Nanobody variants against a Nitrospira bleomycin resistance family protein

The starting design was a 125-residue nanobody (VHH) modelled against a bleomycin resistance family protein from Nitrospira, possibly one domain of it. All structures and binding outcomes here came from computation, and none was measured. Numbering runs sequentially along each chain and follows no antibody scheme.

Target: MAEELVPIFYVRNGIKAIRWYARLGFIIEGEYRFAPGVPQYVCLRRGQLALHLSEDTGDVRPNTLVYFYVDDIDRIAAEFNVTVKDLPWVHEVELTDPDGNRLRVGKRKALRSHE

Starting design: QVQLVESGGGSVQAGGSLRLSCVASGDVSSINVMGWFRQAPGKEREGVAALLTFNGKTYYADSVKGRFTVSLDNAKNTVYLQMNSLKPEDTALYYCAASLGKTVEPSTVSNYNYWGQGTQVTVSA

Predicted starting complex, target first:
Amino acid sequence: MAEELVPIFYVRNGIKAIRWYARLGFIIEGEYRFAPGVPQYVCLRRGQLALHLSEDTGDVRPNTLVYFYVDDIDRIAAEFNVTVKDLPWVHEVELTDPDGNRLRVGKRKALRSHE
Amino acid sequence: QVQLVESGGGSVQAGGSLRLSCVASGDVSSINVMGWFRQAPGKEREGVAALLTFNGKTYYADSVKGRFTVSLDNAKNTVYLQMNSLKPEDTALYYCAASLGKTVEPSTVSNYNYWGQGTQVTVSA
């Protein structure tokens, strides 16, 4: 069984957050609300990346930062209308979700020379 | 396929305790939610407690919160319902249920794929 690390973000509205994270390519793996009016818990996946969202203020703290690496940085930059930063080791964008969680998203630069 | 077998029901006086067990077998790795339900005579089956199998998060109906505790023993594939401070109103047939769903309201009967046969709990005044 492969080991996994799963960040859990506080969100105010799980349904709205699902739509926002879909723009990053995350799909629903599960969504759970015990009864109407109870805080929702959501499981998202994008390939090997997992992200959970919780409406439960006793469960998670707001304003979390994560970093993750992707190949499709240009699509993400266009989707969110942000400029890609050209850093020495990475092409990078930073996004803030509707609830204040920050995502630094990078595409690693190739280390090998073409010539 | 999943099979669920409840046990631990019985008769107890008000203020007493019982622990229900639900042993799951078959394709247990596919279960995302374990739920406990109860049905008193003449009433609809109602959600009592639930547990998300992948992170252990638990939920309780308001009527049992603080008195009942759901837990999971992964080594035995067994879900427990510890029922303390029992009241005559808790008298019912108690069911264990499992959901394989990705969109689940754990208190809702139609969200569950597999059910046990039930175990009777009777609480005397």
């Amino acid at each position: 069984m492969a080991e996994e690390l799963v960040p859990i973000f506080y969100v105010r509205n799980g349904i709205k957050a699902i739509r926002w994270y879909a723009r990053l390519g995350f799909i629903i793996e599960g969504e759970y609300r015990f009864a109407p009016g109870v805080p929702q818990y959501v499981c998202l996946r994008r390939g090997q990346l997992a992200l959970h969202l919780s409406e439960d203020t006793g469960d998670v703290r707001p304003n979390t930062l994560v970093y993750f690496y992707v190949d499709d940085i240009d699509r993400i930059a266009a989707e969110f209308n942000v400029t890609v930063k050209d850093l020495p080791w990475v092409h990078e964008v930073e996004l803030t979700d509707p609830d204040g969680n920050r995502l630094r998203v990078g595409k690693r630069k190739a280390l090998r020379s073409h010539e | 396929q999943v099979q669920l077998v409840e046990s631990g029901g019985g008769s107890v006086q008000a203020g007493g305790s019982l622990r229900l067990s639900c042993v799951a077998s078959g394709d247990v790795s596919s279960i995302n939610v374990m739920g406990w339900f109860r049905q008193a005579p003449g009433k609809e089956r109602e959600g009592v407690a639930a547990l998300l199998t992948f992170n252990g998060k638990t939920y309780y109906a308001d009527s049992v919160k603080g008195r009942f505790t759901v837990s999971l023993d992964n080594a035995k594939n067994t879900v427990y319902l510890q029922m303390n401070s029992l009241k005559p109103e808790d008298t019912a047939l108690y069911y264990c249920a499992a959901s394989l769903g990705k969109t689940v309201e754990p208190s809702t009967v139609s969200n569950y794929n597999y059910w046990g046969q039930g175990t009777q709990v009777t609480v005397s005044a």

The binder's CDR3 lay along the target strand from E29 to R33 and the loop after it. Binder K102, V104 and S107 made main-chain hydrogen bonds with target E31, R33 and F34. The target's aromatic rings formed a second surface: Y32 met binder V33, L52, F54 and V104, while F34 met binder A50, Y59, P106 and S107. In CDR2, N55 hydrogen-bonded to target Y41, and K57 formed a salt bridge with target D56. Every change below was made in the binder.

1. N32D/K102Y ranked worse than the starting design, which was kept. Binder N32, in CDR1, had only grazed target Y32, while K102 had rested against target E29 and bonded to the E31 main chain. The variant could not be placed reliably. Adding a negative charge and removing a positive one may have suited this acidic strand poorly.

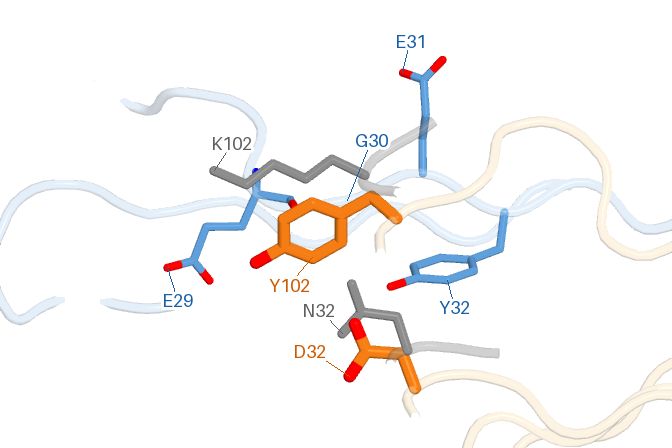
K102Y and N32D near target E29, G30, E31 and Y32, with old side chains in gray, new ones in orange and target residues in blue. In every panel, a dashed line is a polar contact in that particular model; a bond that most other predictions lack is treated as absent in the text.

2. F54N/S107W was also a predicted loss. Binder F54 had nestled among target Y32, Y41 and C43, and S107 had hydrogen-bonded to the main chain of target F34. No dependable pose emerged. A small polar asparagine would plausibly fill the aromatic patch less well, though its effect could not be separated from the tryptophan's.

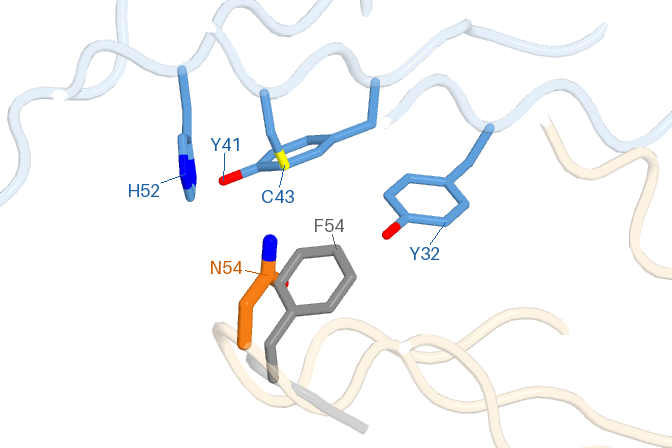
F54N beside target Y32, Y41, C43 and H52.

3. T103R/S107A scored above the start and became the best design so far. In CDR3, the threonine's hydrogen bond to target E31 gave way to a salt bridge from arginine, a natural partner for glutamate. Alanine gave up the serine's side-chain hydrogen bond but kept the main-chain bond and packing with target F34. Binder E105 lost touch with target A35. The salt bridge was a plausible source of the gain, but neither change was tested alone.

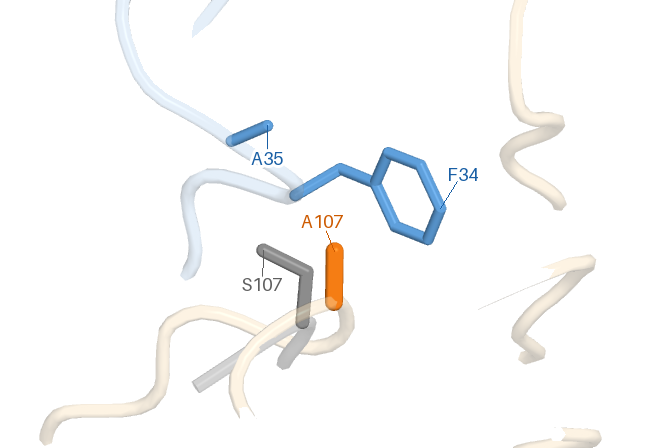
S107A next to target F34 and A35.

4. With V104I/A107G, computed binding went down, and both changes were dropped. Binder V104 had bonded through its main chain to target E31 and R33 and leaned on Y32, while A107 had held target F34. The variant's placement was uncertain. Isoleucine adds only a carbon, whereas glycine removes a methyl group and loosens the backbone, which might have weakened the hold on F34.

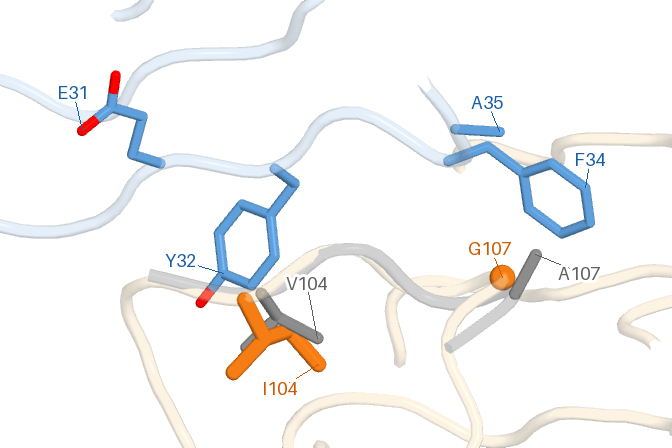
V104I and A107G with target E31, Y32, F34 and A35.

5. K102R/A107G ranked below the best design so far. Arginine preserved the positive charge at a position that had faced target E29, and glycine again replaced the alanine beside target F34. With no trustworthy pose, the new contacts were unknown. The recurring glycine was a suspect, although a cost from the bulkier arginine remained possible.

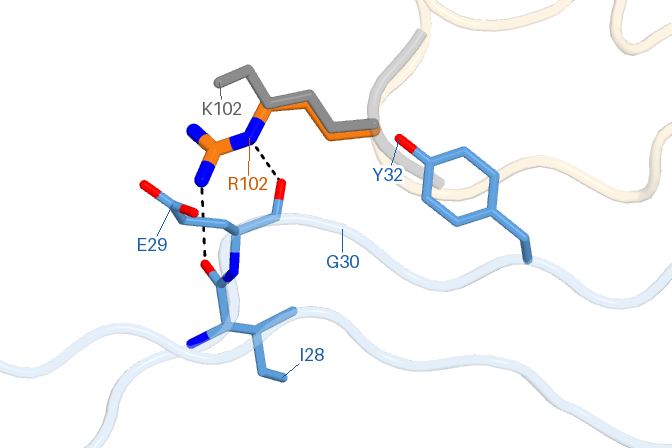
K102R near target I28, E29, G30 and Y32.

6. L52N/F54L brought a large predicted loss. In the best design so far, binder L52 lay against target Y32 and Y41, and binder F54 against target Y32, C43 and H52. The model did not settle on a complex. Making one CDR2 position polar and the other smaller probably stripped away much of the hydrophobic cover over target Y32.

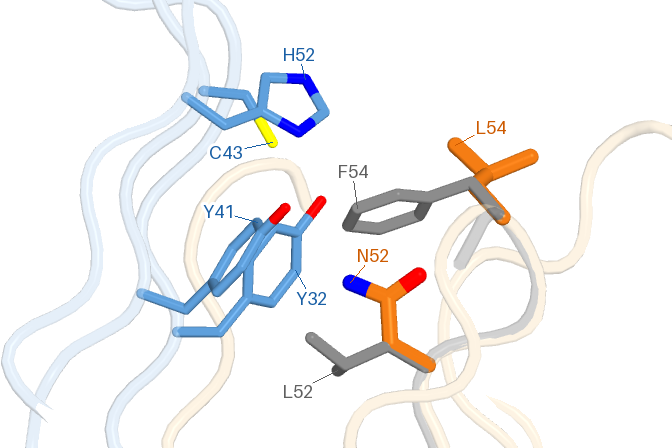
F54L and L52N, with the variant laid onto the earlier design's pose, beside target Y32, Y41, C43 and H52.

7. V104L/A107G was computed to be unfavorable, and no reliable binding mode was found. Leucine lacks the beta branching that suits valine to an extended backbone, which could have mattered alongside target E31 and R33. However, this was the third loss to include A107G, each with a different partner, so giving up the alanine at target F34 was the simpler explanation.

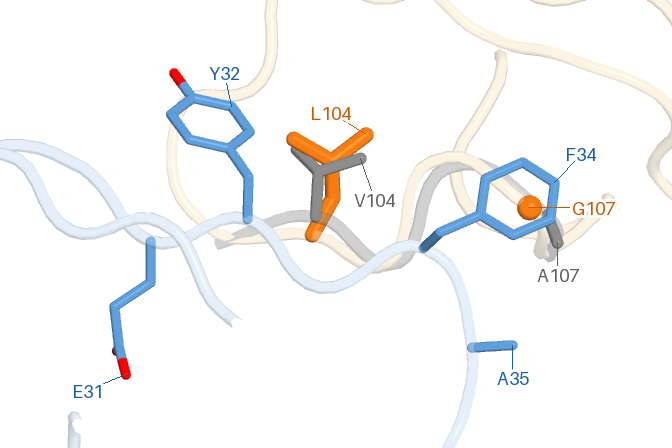
V104L and A107G with target E31, Y32, F34 and A35.

8. L52F/A107S scored far below the best design so far. Binder L52 had fitted against target Y32 and Y41, and A107 against target F34, but the variant's position was left unresolved. Serine at 107 had been compatible with the starting pose, so suspicion fell mainly on the phenylalanine, whose rigid ring may have crowded the target tyrosines.

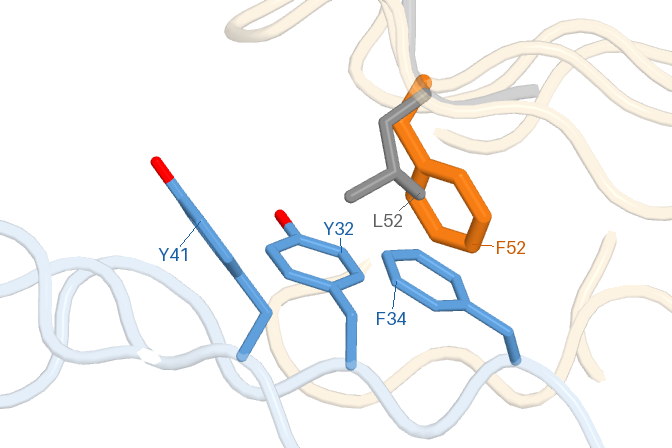
L52F among target Y32, F34 and Y41.

9. For G101D/E105Q, computed binding fell sharply. Both CDR3 residues had been peripheral, with G101 brushing target Y32 and E105 brushing target R33 and F34. Those light contacts did not explain so large a loss, and the variant gave no usable pose. The loop may have needed glycine's flexibility, or aspartate may have been repelled by the acidic strand.

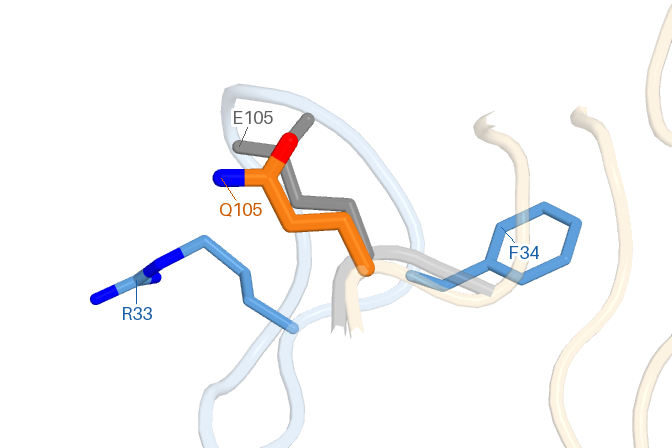
E105Q near target R33 and F34.

10. K57S/R103L ranked far worse. Binder K57 had formed salt bridges with target D56 and D59 while lying against Y41, and R103 had paired with target E31. The variant could not be positioned with confidence. Neither serine nor leucine can form a salt bridge, so the loss probably reflected the removal of charge pairing from both CDR2 and CDR3.

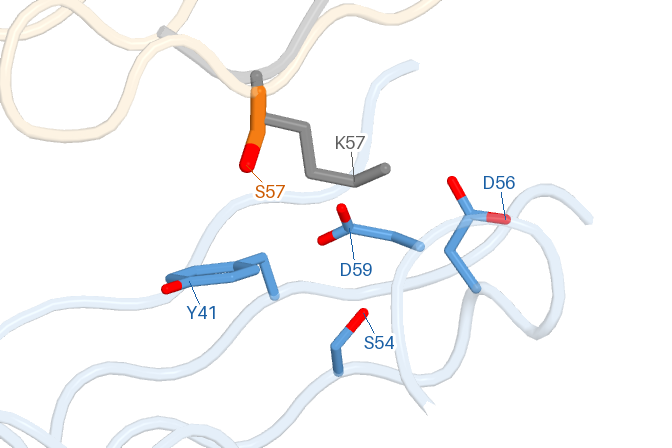
K57S beside target Y41, S54, D56 and D59.

11. K57M/Y59V was likewise a large predicted loss, without a well-defined complex. Methionine kept much of the lysine's length but offered no charge to target D56 and D59. Valine was far shorter than binder Y59, which had reached target F34. The result fitted a need for positive charge at 57, though the missing ring could also have accounted for it.

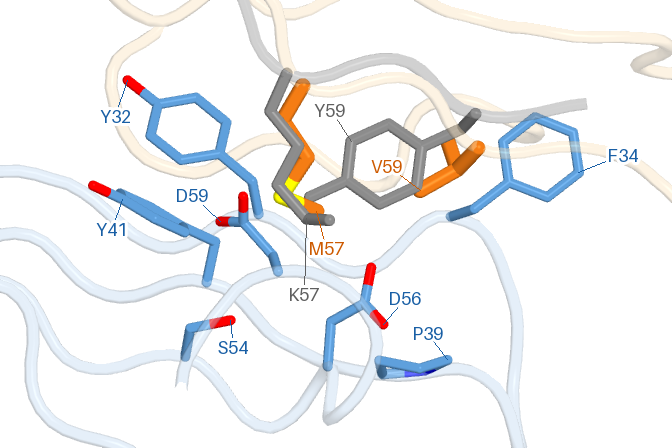
K57M and Y59V with target Y32, F34, P39, Y41, S54, D56 and D59.

12. N55L/Y59R was computed to be strongly unfavorable. Leucine could not reproduce the hydrogen bond from binder N55 to target Y41, and arginine replaced the ring that had met target F34. The predicted arrangement was too uncertain to read. Extra positive charge in CDR2 apparently did not make up for what was removed.

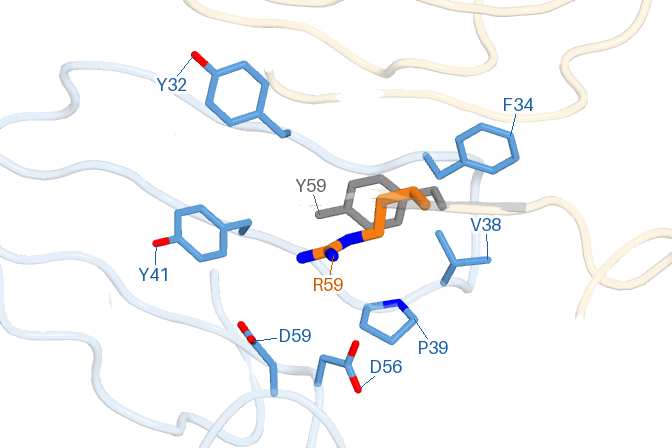
Y59R near target Y32, F34, V38, P39, Y41, D56 and D59.

13. V104I/P106M produced a large predicted gain and became the best design so far. Isoleucine kept the valine's main-chain bonds to target E31 and R33 and its contact with Y32. Proline had simply rested on target R33 and F34, whereas methionine made main-chain hydrogen bonds with both and also reached Y32. Elsewhere, binder Y59 picked up target Q40, framework A61 met target F34, and binder E105 settled against target R33. Proline has no backbone NH to donate, so replacing it probably let CDR3 pair more fully with the target. That pointed to P106M, although it was never isolated.

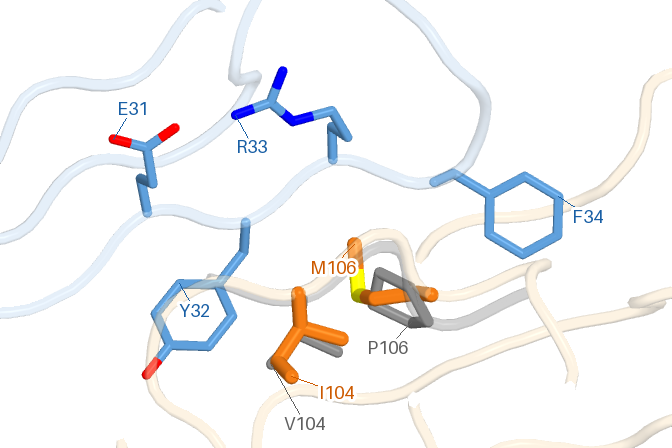
V104I and P106M along target E31, Y32, R33 and F34.

14. N55F/A107W scored below the new best design. Phenylalanine traded the hydrogen bond to target Y41 for nonpolar contact with Y41 and I8. Tryptophan retained the main-chain bond and packing at target F34, but binder A50 and A61 both lost that ring. Binder F54, K57 and M106 gained contacts with target H52, D59 and Q40, respectively. The added bulk may have shifted the binder into a poorer fit around F34.

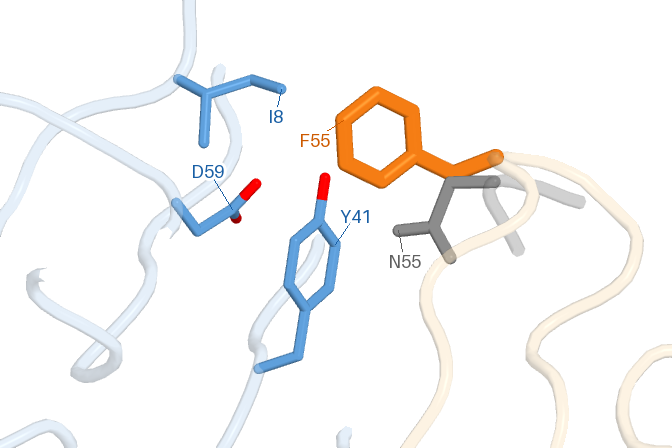
N55F with target I8, Y41 and D59.

15. Y59E/I104Y sent computed binding far down. Glutamate still touched target F34, but it lost Q40 and brought a negative charge close to target D56. Tyrosine at 104 stayed against target Y32 and bonded to E31, yet lost the main-chain bond to R33. Binder E105 slipped off target A35, while binder F54 and K57 gained target H52 and D59. Charge repulsion and weakened backbone pairing were both likely contributors.

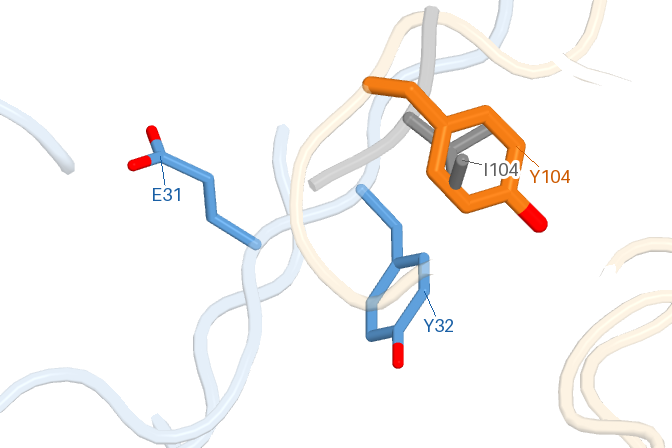
I104Y beside target E31 and Y32.

16. I104E/A107R ranked worse and was set aside. Both new residues kept their predecessors' main-chain bonds and packing, at target E31, Y32 and R33 for 104 and at F34 for 107. Only the contact between binder E105 and target A35 disappeared, so the contacts explained little. Charged side chains may have been poorer partners for the target's rings than isoleucine and alanine.

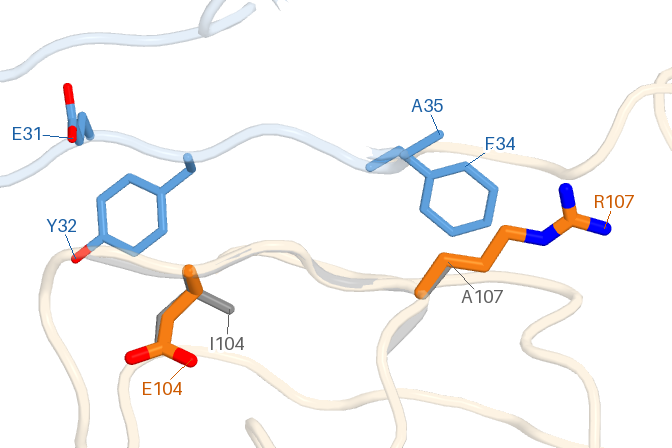
I104E and A107R with target E31, Y32, F34 and A35.

The best design overall was variant 13, carrying T103R/V104I/P106M/S107A, all in CDR3. It ranked far better than the start, and its interface was predicted with confidence.

Final design: QVQLVESGGGSVQAGGSLRLSCVASGDVSSINVMGWFRQAPGKEREGVAALLTFNGKTYYADSVKGRFTVSLDNAKNTVYLQMNSLKPEDTALYYCAASLGKRIEMATVSNYNYWGQGTQVTVSA

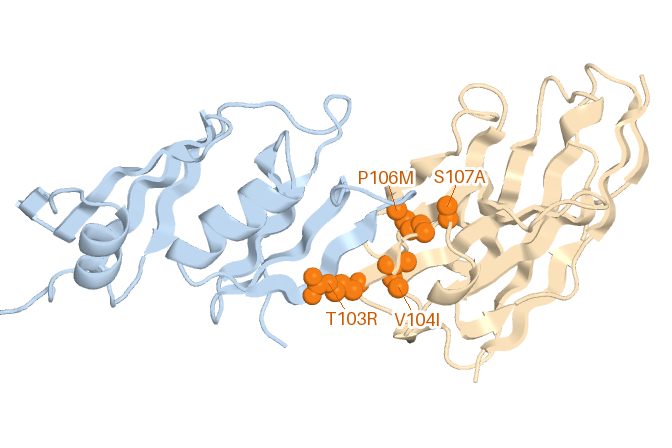
The whole final complex, with the target in pale blue, the binder in pale orange and side chains that differ from the start as orange spheres.

The predictions favored a CDR3 that paired its backbone with target E31, R33 and F34 through binder positions 102, 104, 106 and 107. The preferred side chains were a beta-branched hydrophobic residue at 104, methionine in place of proline at 106, and a small alanine at 107. They also favored positive charges facing the target's acidic residues, with binder K102 near E29, R103 at E31 and K57 at D56. In CDR2, the best design kept L52 and F54 over target Y32 and Y41, a hydrogen-bonding N55 at target Y41, and an aromatic Y59 against target F34.

Because changes always came in pairs, the cautions for single positions are inferences. The predictions argued against neutralizing binder K57 or R103, adding acidic residues at 32, 59, 101 or 104, and altering the size or polarity of L52 and F54. They also disfavored a hydrophobic residue at 55, tyrosine at 104, and either glycine or a bulky side chain at 107.